Editing a minibinder against a Sphingobium DUF3168 protein

The target is a DUF3168 domain-containing protein from Sphingobium.

Target sequence: MTVVTRPHAQARRWHCRRAPTLPIRPATPRAQRRDCQGQLIAALEAMLAPARVQDAQMSPWCSATFVGTRHAITLGLAGKDAVEEARRLTTGLSEAEFALRGHIVVDLTIDDISGAPALGKALIRLAVLTIEEW

Starting binder sequence: SEELRRRAARAFRRFERAYDRLSATERAALDLLLRRIAEKNGGRPFGTFLEMSDEDFWIALFNGENNAEFLAYVKANPDLSEEEYEAVLEELDQ

Here is the predicted structure of the unmutated complex.
Amino acid sequence: MTVVTRPHAQARRWHCRRAPTLPIRPATPRAQRRDCQGQLIAALEAMLAPARVQDAQMSPWCSATFVGTRHAITLGLAGKDAVEEARRLTTGLSEAEFALRGHIVVDLTIDDISGAPALGKALIRLAVLTIEEW
Amino acid sequence: SEELRRRAARAFRRFERAYDRLSATERAALDLLLRRIAEKNGGRPFGTFLEMSDEDFWIALFNGENNAEFLAYVKANPDLSEEEYEAVLEELDQ
């Protein structure tokens, strides 16, 4: 038998443990995550023109503090010296400001810039974390 | 590391703008929540979000207990005192 010294002693856990007294906020609904990603893609294509998004994946994310979405976004760029142009276009991207309705871009990292020089192509892979505004 | 520190600073600045749009009640509730997370993770004491270090904000962003429940409670009960909100956080700290 173990006595817990906290105000919610182990015996008092009878009330609960799994039965919250307050509503639980669920993860961002899928439709809201798709709206957020749509806004994000539009912003990225505007900033990184003429690069275009070729693939976009998302997964729900939450912490103790926030509800949000992880985005894995791949943009493609064609042309002579496409890798050099991709590096130029993405200069300062991690510091860029985004104006998404109802969402905040918290973190953006460039995971990879790779190329197929024989094909005149480059791929830009981004990892973006967004959170829902309060 | 320096890279993590720079990412934390950017995250802090981006969130700061959203913080500035919160009501006084919402800011007080968020300050309490972030303070509790920082204290549990050995962070520096602070009174408001603006006194929080970038690194402690990064920890709060990725660590801590599930507090979506608290935030929903605050929105439903906006007129409580800070002491009453703290009591709710103590109830959830199980």

All structures and outcomes here are predictions from a structural model, and none has been verified by measurement.

1. What happens when the starting binder, our first baseline, takes Glu26 to Phe and Trp58 to Asn? Prediction: affinity falls sharply. Glu26, in helix 2, lies against target Trp134, while Trp58, in helix 3, only grazes target Asp107. The mutant has no reliable placement on the target, so neither edit can be singled out.

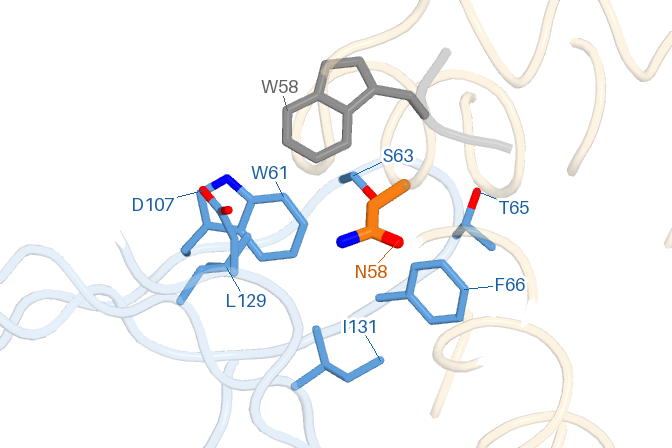
Trp58 to Asn near target Trp61, Phe66 and Asp107, with the old side chain gray, the new one orange and target residues blue. Throughout, dashed lines are the polar contacts of just the one model drawn; the description keeps to bonds found in a majority of the models.

2. How does the binder fare with Lys75 to Ala and Gln94 to Gly? Prediction: affinity drops steeply. Lys75, in helix 4, rests on target Trp134, and the terminal Gln94 brushes target Arg6 and Arg13. The model cannot settle on a complex, perhaps because alanine lacks lysine's reach toward the tryptophan.

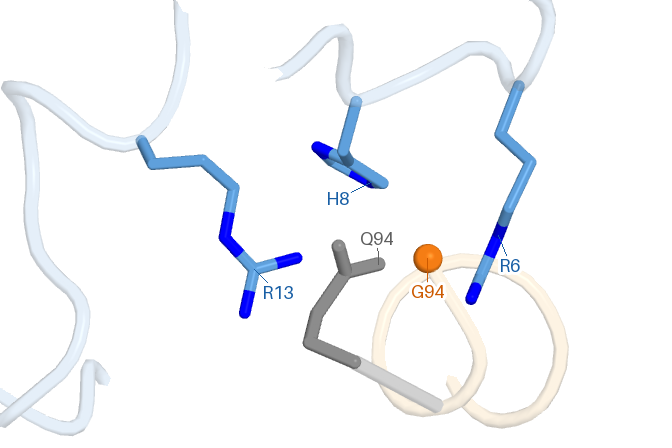
Gln94 to Gly near target Arg6, His8 and Arg13.

3. What do Leu71 to Lys and Tyr73 to Phe do in helix 4? Prediction: there is a large fall in affinity. Leu71 packs against target Trp134, whereas Tyr73 has no consistent partner. The mutant's position is too uncertain to tell whether the added charge or the missing hydroxyl matters.

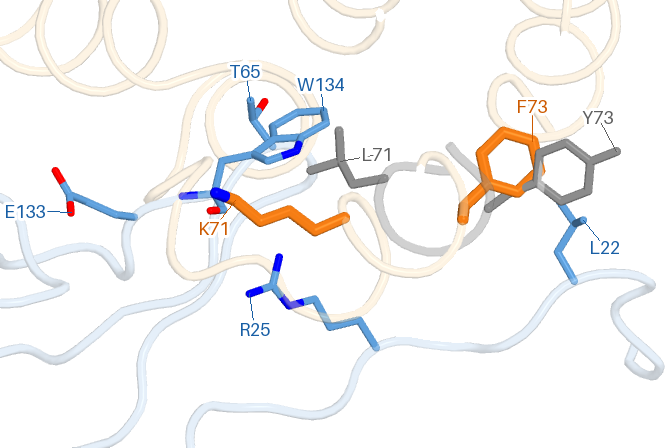
Leu71 to Lys and Tyr73 to Phe near target Arg25, Thr65 and Trp134.

4. Suppose we make Arg7 to Glu and Glu65 to Phe: what follows? Prediction: affinity falls a long way. Arg7, in helix 1, forms a salt bridge with target Asp107 and leans on target Thr109; Glu65, in a loop, skims target Ala64 and Thr65. No dependable complex emerges. Repulsion between Glu7 and the aspartate is plausible, though the loop edit may contribute.

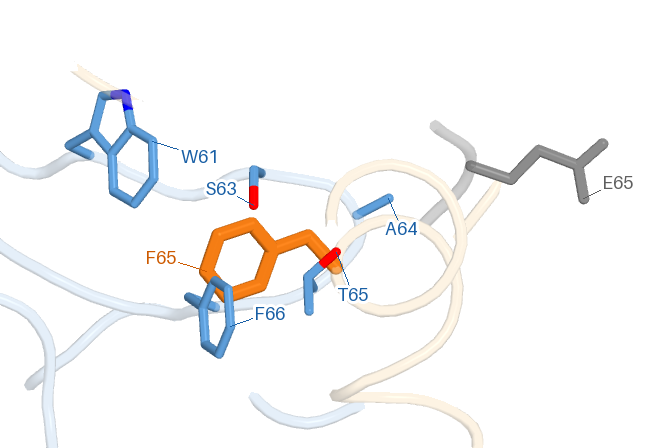
Glu65 to Phe near target Ser63, Ala64 and Thr65.

5. What about Phe62 to His alone, in helix 3? Prediction: affinity rises. Phenylalanine packs against target Trp61 and Leu129, while the smaller, more polar histidine only grazes them and target Ser63. The binder shifts, bringing its Leu34 against target Thr65 and its Asn67 against target Ala64. The benefit may come from this reseating. This mutant becomes the baseline.

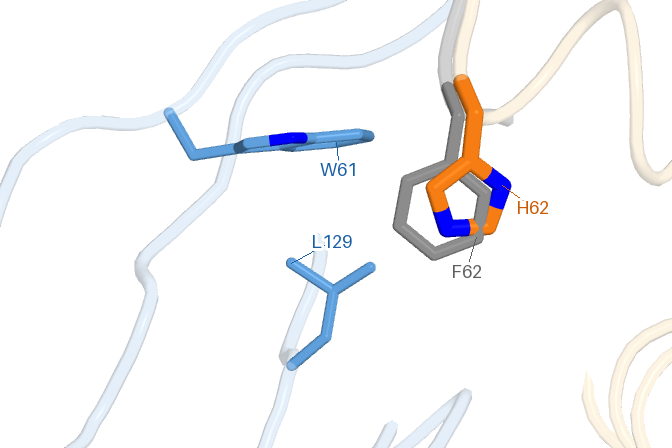
Phe62 to His beside target Trp61 and Leu129.

6. What is the effect of Gly64 to Ile, in the loop after helix 3? Prediction: affinity falls heavily. The glycine lightly touches target Cys62, Ser63 and Ala64, and with isoleucine the model finds no convincing fit. A side chain may crowd this spot or restrict a backbone shape that glycine allows.

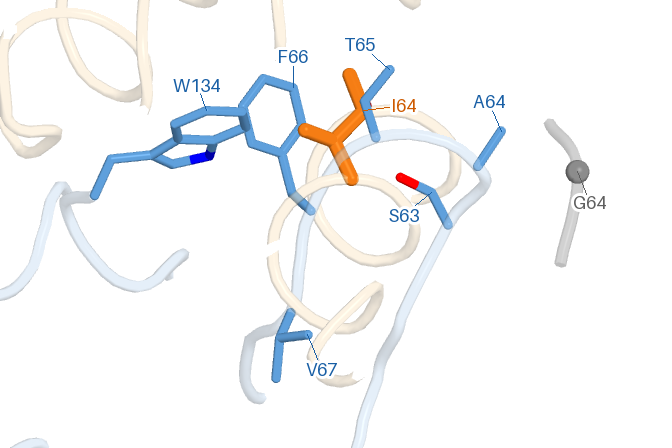
Gly64 to Ile near target Ser63, Ala64 and Thr65.

7. How do Asn66 to Pro and Leu71 to Lys work together? Prediction: affinity rises sharply. In the binder's loop, Asn66 has no regular partner, but proline packs against target Pro26 and Cys62. Leu71 lies on target Thr65 and Trp134; lysine keeps the tryptophan contact and adds a salt bridge to target Glu132 and a hydrogen bond to the backbone of target Glu133. As the binder shifts, its Phe70 and Lys75 make new contacts with target Trp134, though its Arg14 loses a hydrogen bond to target Val106. Lys71 also appears in mutant 3, so its company seems to matter. Both edits enter the baseline.

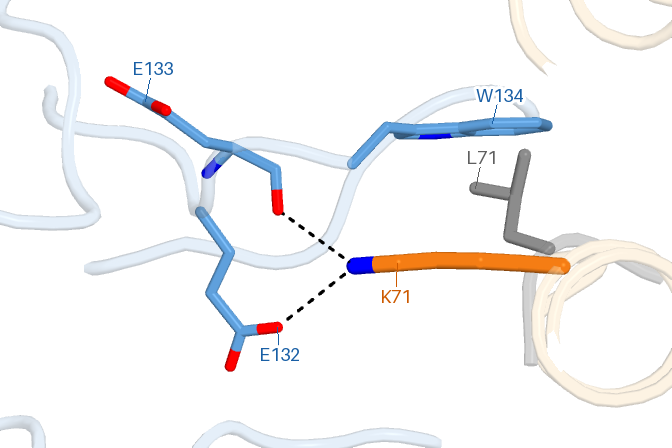
Leu71 to Lys beside target Glu132, Glu133 and Trp134.

8. Where do Glu26 to Leu and Pro66 to Tyr take us? Prediction: affinity drops greatly. Glu26 now only brushes target Trp134, while Pro66 sits against target Pro26 and Cys62. The mutant cannot be placed with confidence. Tyrosine may be too bulky or leave the loop too flexible, but this is also the second fall involving a hydrophobic replacement for Glu26.

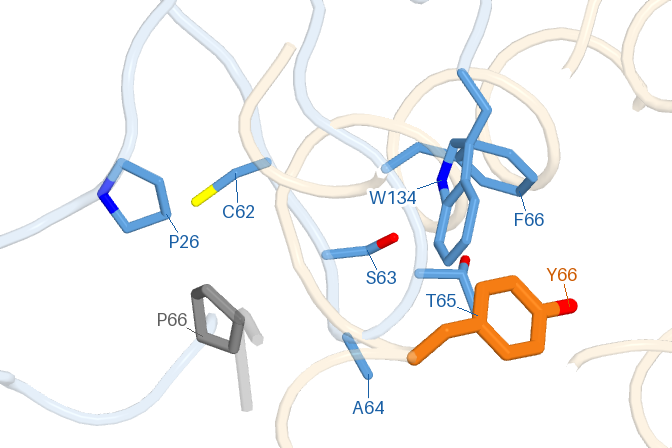
Pro66 to Tyr near target Pro26, Cys62 and Ser63.

9. What comes of Pro66 to Asp with Lys71 to Leu? Prediction: affinity falls steeply. Aspartate loses proline's packing and barely reaches target Cys62. Leucine still meets target Trp134 but cannot make lysine's bonds to target Glu132 and Glu133. The binder moves, and its Asn67 loses a backbone hydrogen bond with target Ala64.

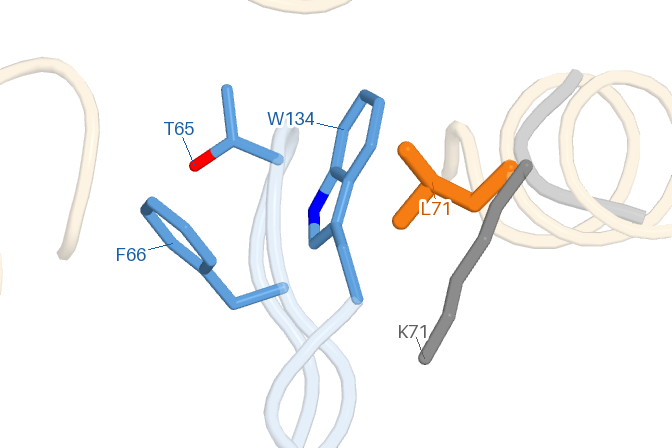
Lys71 to Leu near target Thr65, Phe66 and Trp134.

10. And what does Lys71 to Leu do by itself? Prediction: affinity falls, though less than in mutant 9. Leucine packs against target Thr65 and Trp134, but the salt bridge and hydrogen bond are gone, and the shifted binder loses some packing on target Val106. With Pro66 present, lysine is therefore favored, probably because it offers both a hydrocarbon stem and a charged tip. The comparison also suggests that Asp66 carries its own cost.

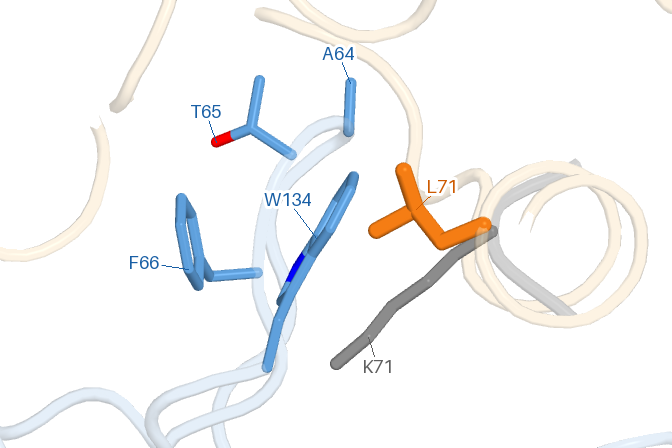
Lys71 to Leu near target Ala64, Thr65 and Trp134.

11. How does the loop respond to Gly64 to Met? Prediction: a large fall in affinity follows. Gly64 now makes a backbone hydrogen bond with target Ala64, whereas methionine merely grazes target Cys62. The binder's Leu61, Asn63 and Asn67 also lose backbone bonds to target Ser63 or Ala64. Flexible methionine thus joins branched isoleucine, suggesting that this loop relies on glycine's small size or backbone freedom.

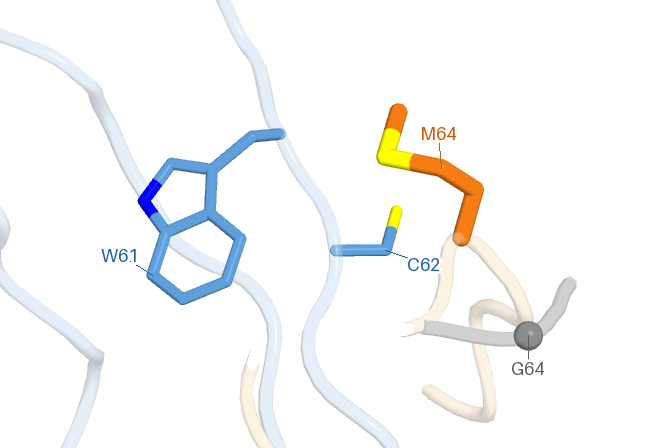
Gly64 to Met near target Trp61 and Cys62.

12. What should we expect from Phe15 to Tyr and Asp93 to Glu? Prediction: affinity rises. In helix 1, either ring packs against target Phe66, Ile104 and Ile131; in helix 5, neither acid has a lasting contact. A shift brings the binder's Ala29, Leu30 and Leu61 against target Trp134, Phe66 and Ile131, respectively, while its Asn67 and Lys71 each lose a hydrogen bond and its Phe70 leaves the tryptophan. The new packing may outweigh these losses, but neither edit can claim the credit alone. Both carry forward into the baseline.

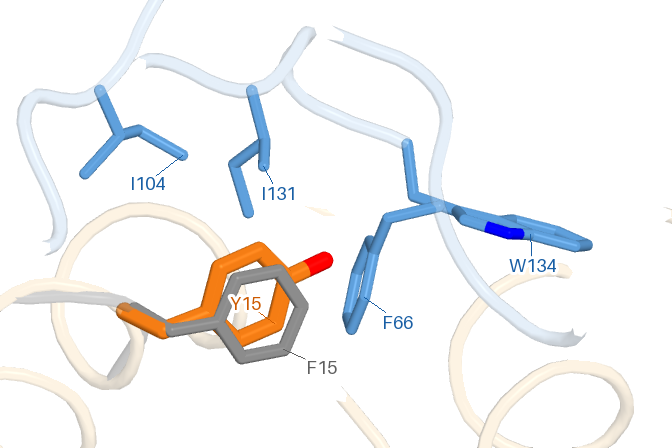
Phe15 to Tyr beside target Phe66, Ile104 and Ile131.

13. What do Ala18 to Ser and Glu90 to Asp bring? Prediction: affinity falls markedly. Ala18, in helix 1, sits against target Ile104, while Glu90, in helix 5, has no stable contact. How the mutant would dock is unresolved. Serine's hydroxyl may be poorly suited to a hydrophobic neighbor.

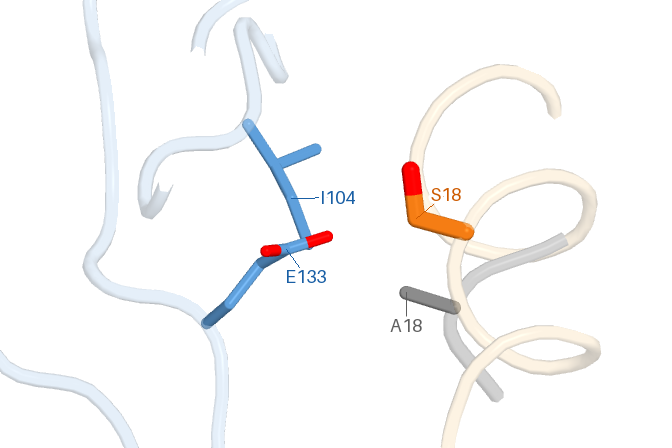
Ala18 to Ser near target Ile104 and Glu133.

14. What happens with Tyr15 to Phe and Leu30 to Tyr? Prediction: affinity drops sharply. Phe15 keeps the same partners as tyrosine. In helix 2, Tyr30 retains leucine's contacts with target Phe66 and Trp134, adding target Thr65 and a hydrogen bond to the backbone of target Glu133. Yet the binder shifts: its Leu22 leaves target Trp134, its Leu61 leaves target Ile131, and its Gly64 loses the backbone bond. The larger ring may gain contacts at the expense of the overall fit, although the edit at 15 could share responsibility.

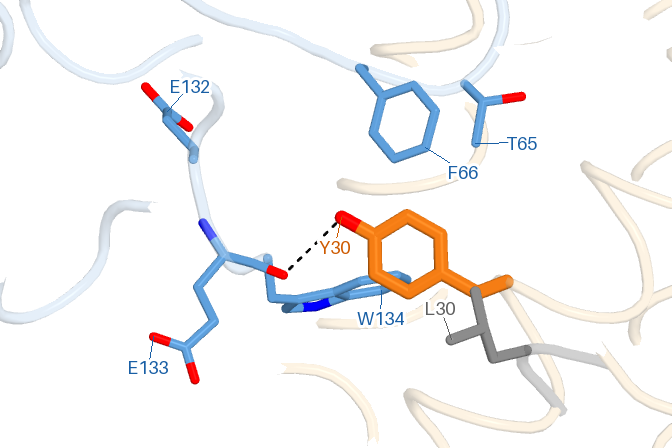
Leu30 to Tyr near target Phe66, Glu133 and Trp134.

15. How does Ala18 to Ser fare when paired with Asn41 to Glu? Prediction: here too, affinity falls greatly. Asn41, in helix 2, makes no persistent contact, and the model gives no trustworthy arrangement for the mutant. Two falls now share Ser18, which points toward alanine's contact with target Ile104 without isolating it.

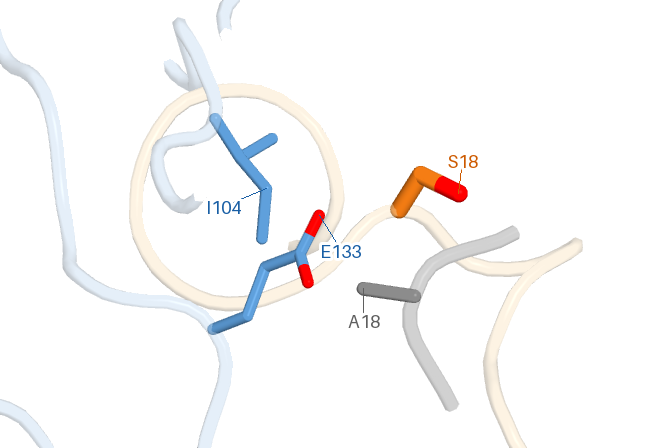
Ala18 to Ser beside target Ile104 and Glu133.

16. What does Ala87 to Tyr do in helix 5? Prediction: affinity falls steeply. Ala87 has no regular target partner, yet with tyrosine the binder's placement becomes uncertain. The contacts do not explain this result.

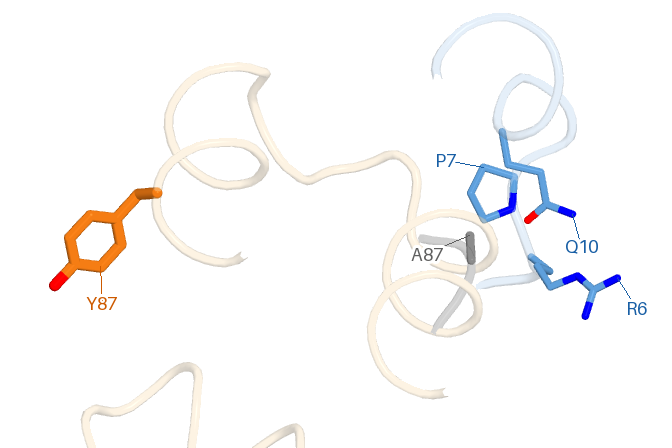
Ala87 to Tyr near target Arg6, Pro7 and Gln10.

17. What follows from Arg14 to Met and Tyr73 to Ile? Prediction: the fall in affinity is large. The binder's Arg14, in helix 1, hydrogen-bonds to the backbone of target Ser94 and Ala96 and lies against target Val106. Its Tyr73 now rests on target Trp14. Neither replacement holds a contact, and the binder docks differently. Methionine lacks arginine's side-chain hydrogen-bond donors and isoleucine lacks tyrosine's ring; either loss could matter.

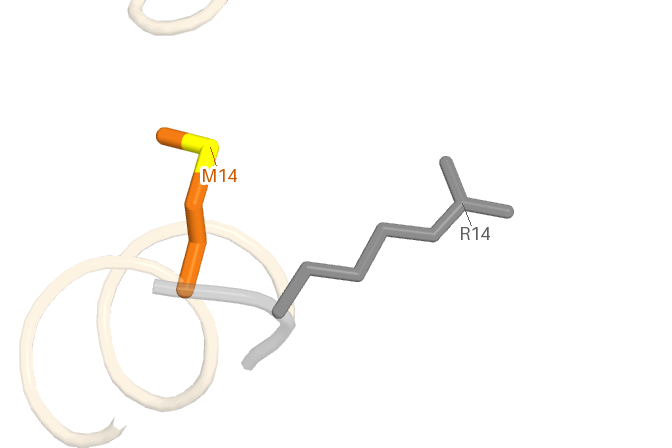
Arg14 to Met in the binder.

18. What about Ala68 to Glu, in helix 4? Prediction: affinity falls a long way. Glutamate keeps alanine's contact with target Pro26 and adds target Val67. However, the binder shifts, its Leu30 leaves target Phe66, its Gly64 loses the backbone bond, and its Lys71 loses the salt bridge. A long, charged side chain probably fits poorly against these nonpolar residues.

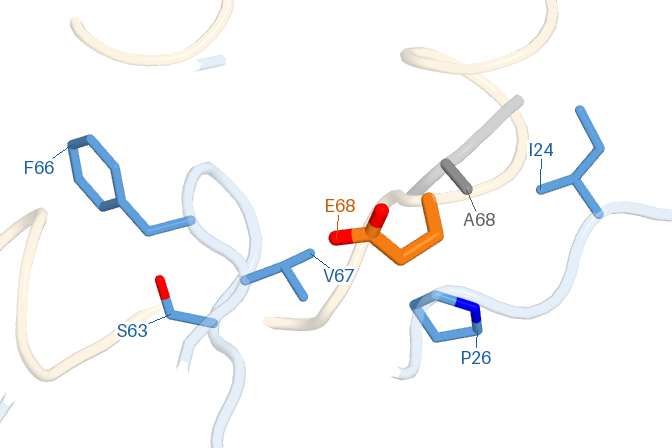
Ala68 to Glu near target Pro26, Phe66 and Val67.

19. How do Tyr15 to Phe and Arg17 to Gln play out in helix 1? Prediction: affinity drops heavily. The ring at 15 keeps its partners, but neutral glutamine loses arginine's salt bridge with target Glu97. The binder's Leu30 and Ala68 also slip off target Phe66 and Pro26, respectively. The lost charge pair is a likely cause, though Phe15 is shared with mutant 14 and cannot be excluded.

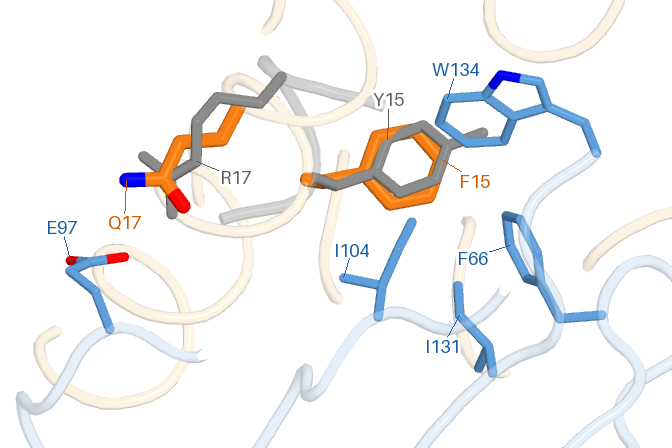
Tyr15 to Phe and Arg17 to Gln near target Phe66, Glu97 and Ile104.

The best design overall is mutant 12, whose predicted affinity is far above that of the start and whose interface is modelled with confidence. It carries Phe15 to Tyr, Phe62 to His, Asn66 to Pro, Leu71 to Lys and Asp93 to Glu.

Final binder sequence: SEELRRRAARAFRRYERAYDRLSATERAALDLLLRRIAEKNGGRPFGTFLEMSDEDFWIALHNGEPNAEFKAYVKANPDLSEEEYEAVLEELEQ

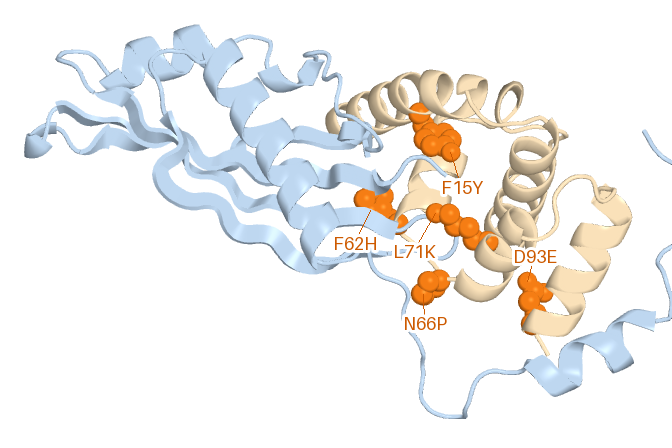
The final complex, with the target pale blue, the binder pale orange and the side chains that differ from the start as orange spheres.

What, then, does this target want? The predictions favor a hydrophobic center edged with positive charge. The binder's Tyr15, Ala18, Leu30 and Leu61 cover target Phe66, Ile104, Val106 and Ile131, while its helices 2 and 4 gather around target Trp134 and its Tyr73 meets target Trp14. Around this center, binder Arg7, Arg10, Arg17, Arg21 and Lys71 pair with target Asp107, Glu95, Glu97, Glu133 and Glu132, respectively, and binder Arg14 bonds to the target's backbone. Among these charges, only Lys71 is tested alone.

Near the target's Ser63 and Ala64, the predictions favor histidine over phenylalanine at binder position 62, glycine at 64, proline at 66 and alanine at 68. They argue against bulk at binder positions 64 and 87 and against glutamate at 68. More tentatively, because the edits come in pairs, they disfavor serine at 18, hydrophobic replacements at 26, tyrosine at 30, and removal of the positive side chains at 7, 14, 17 and 75.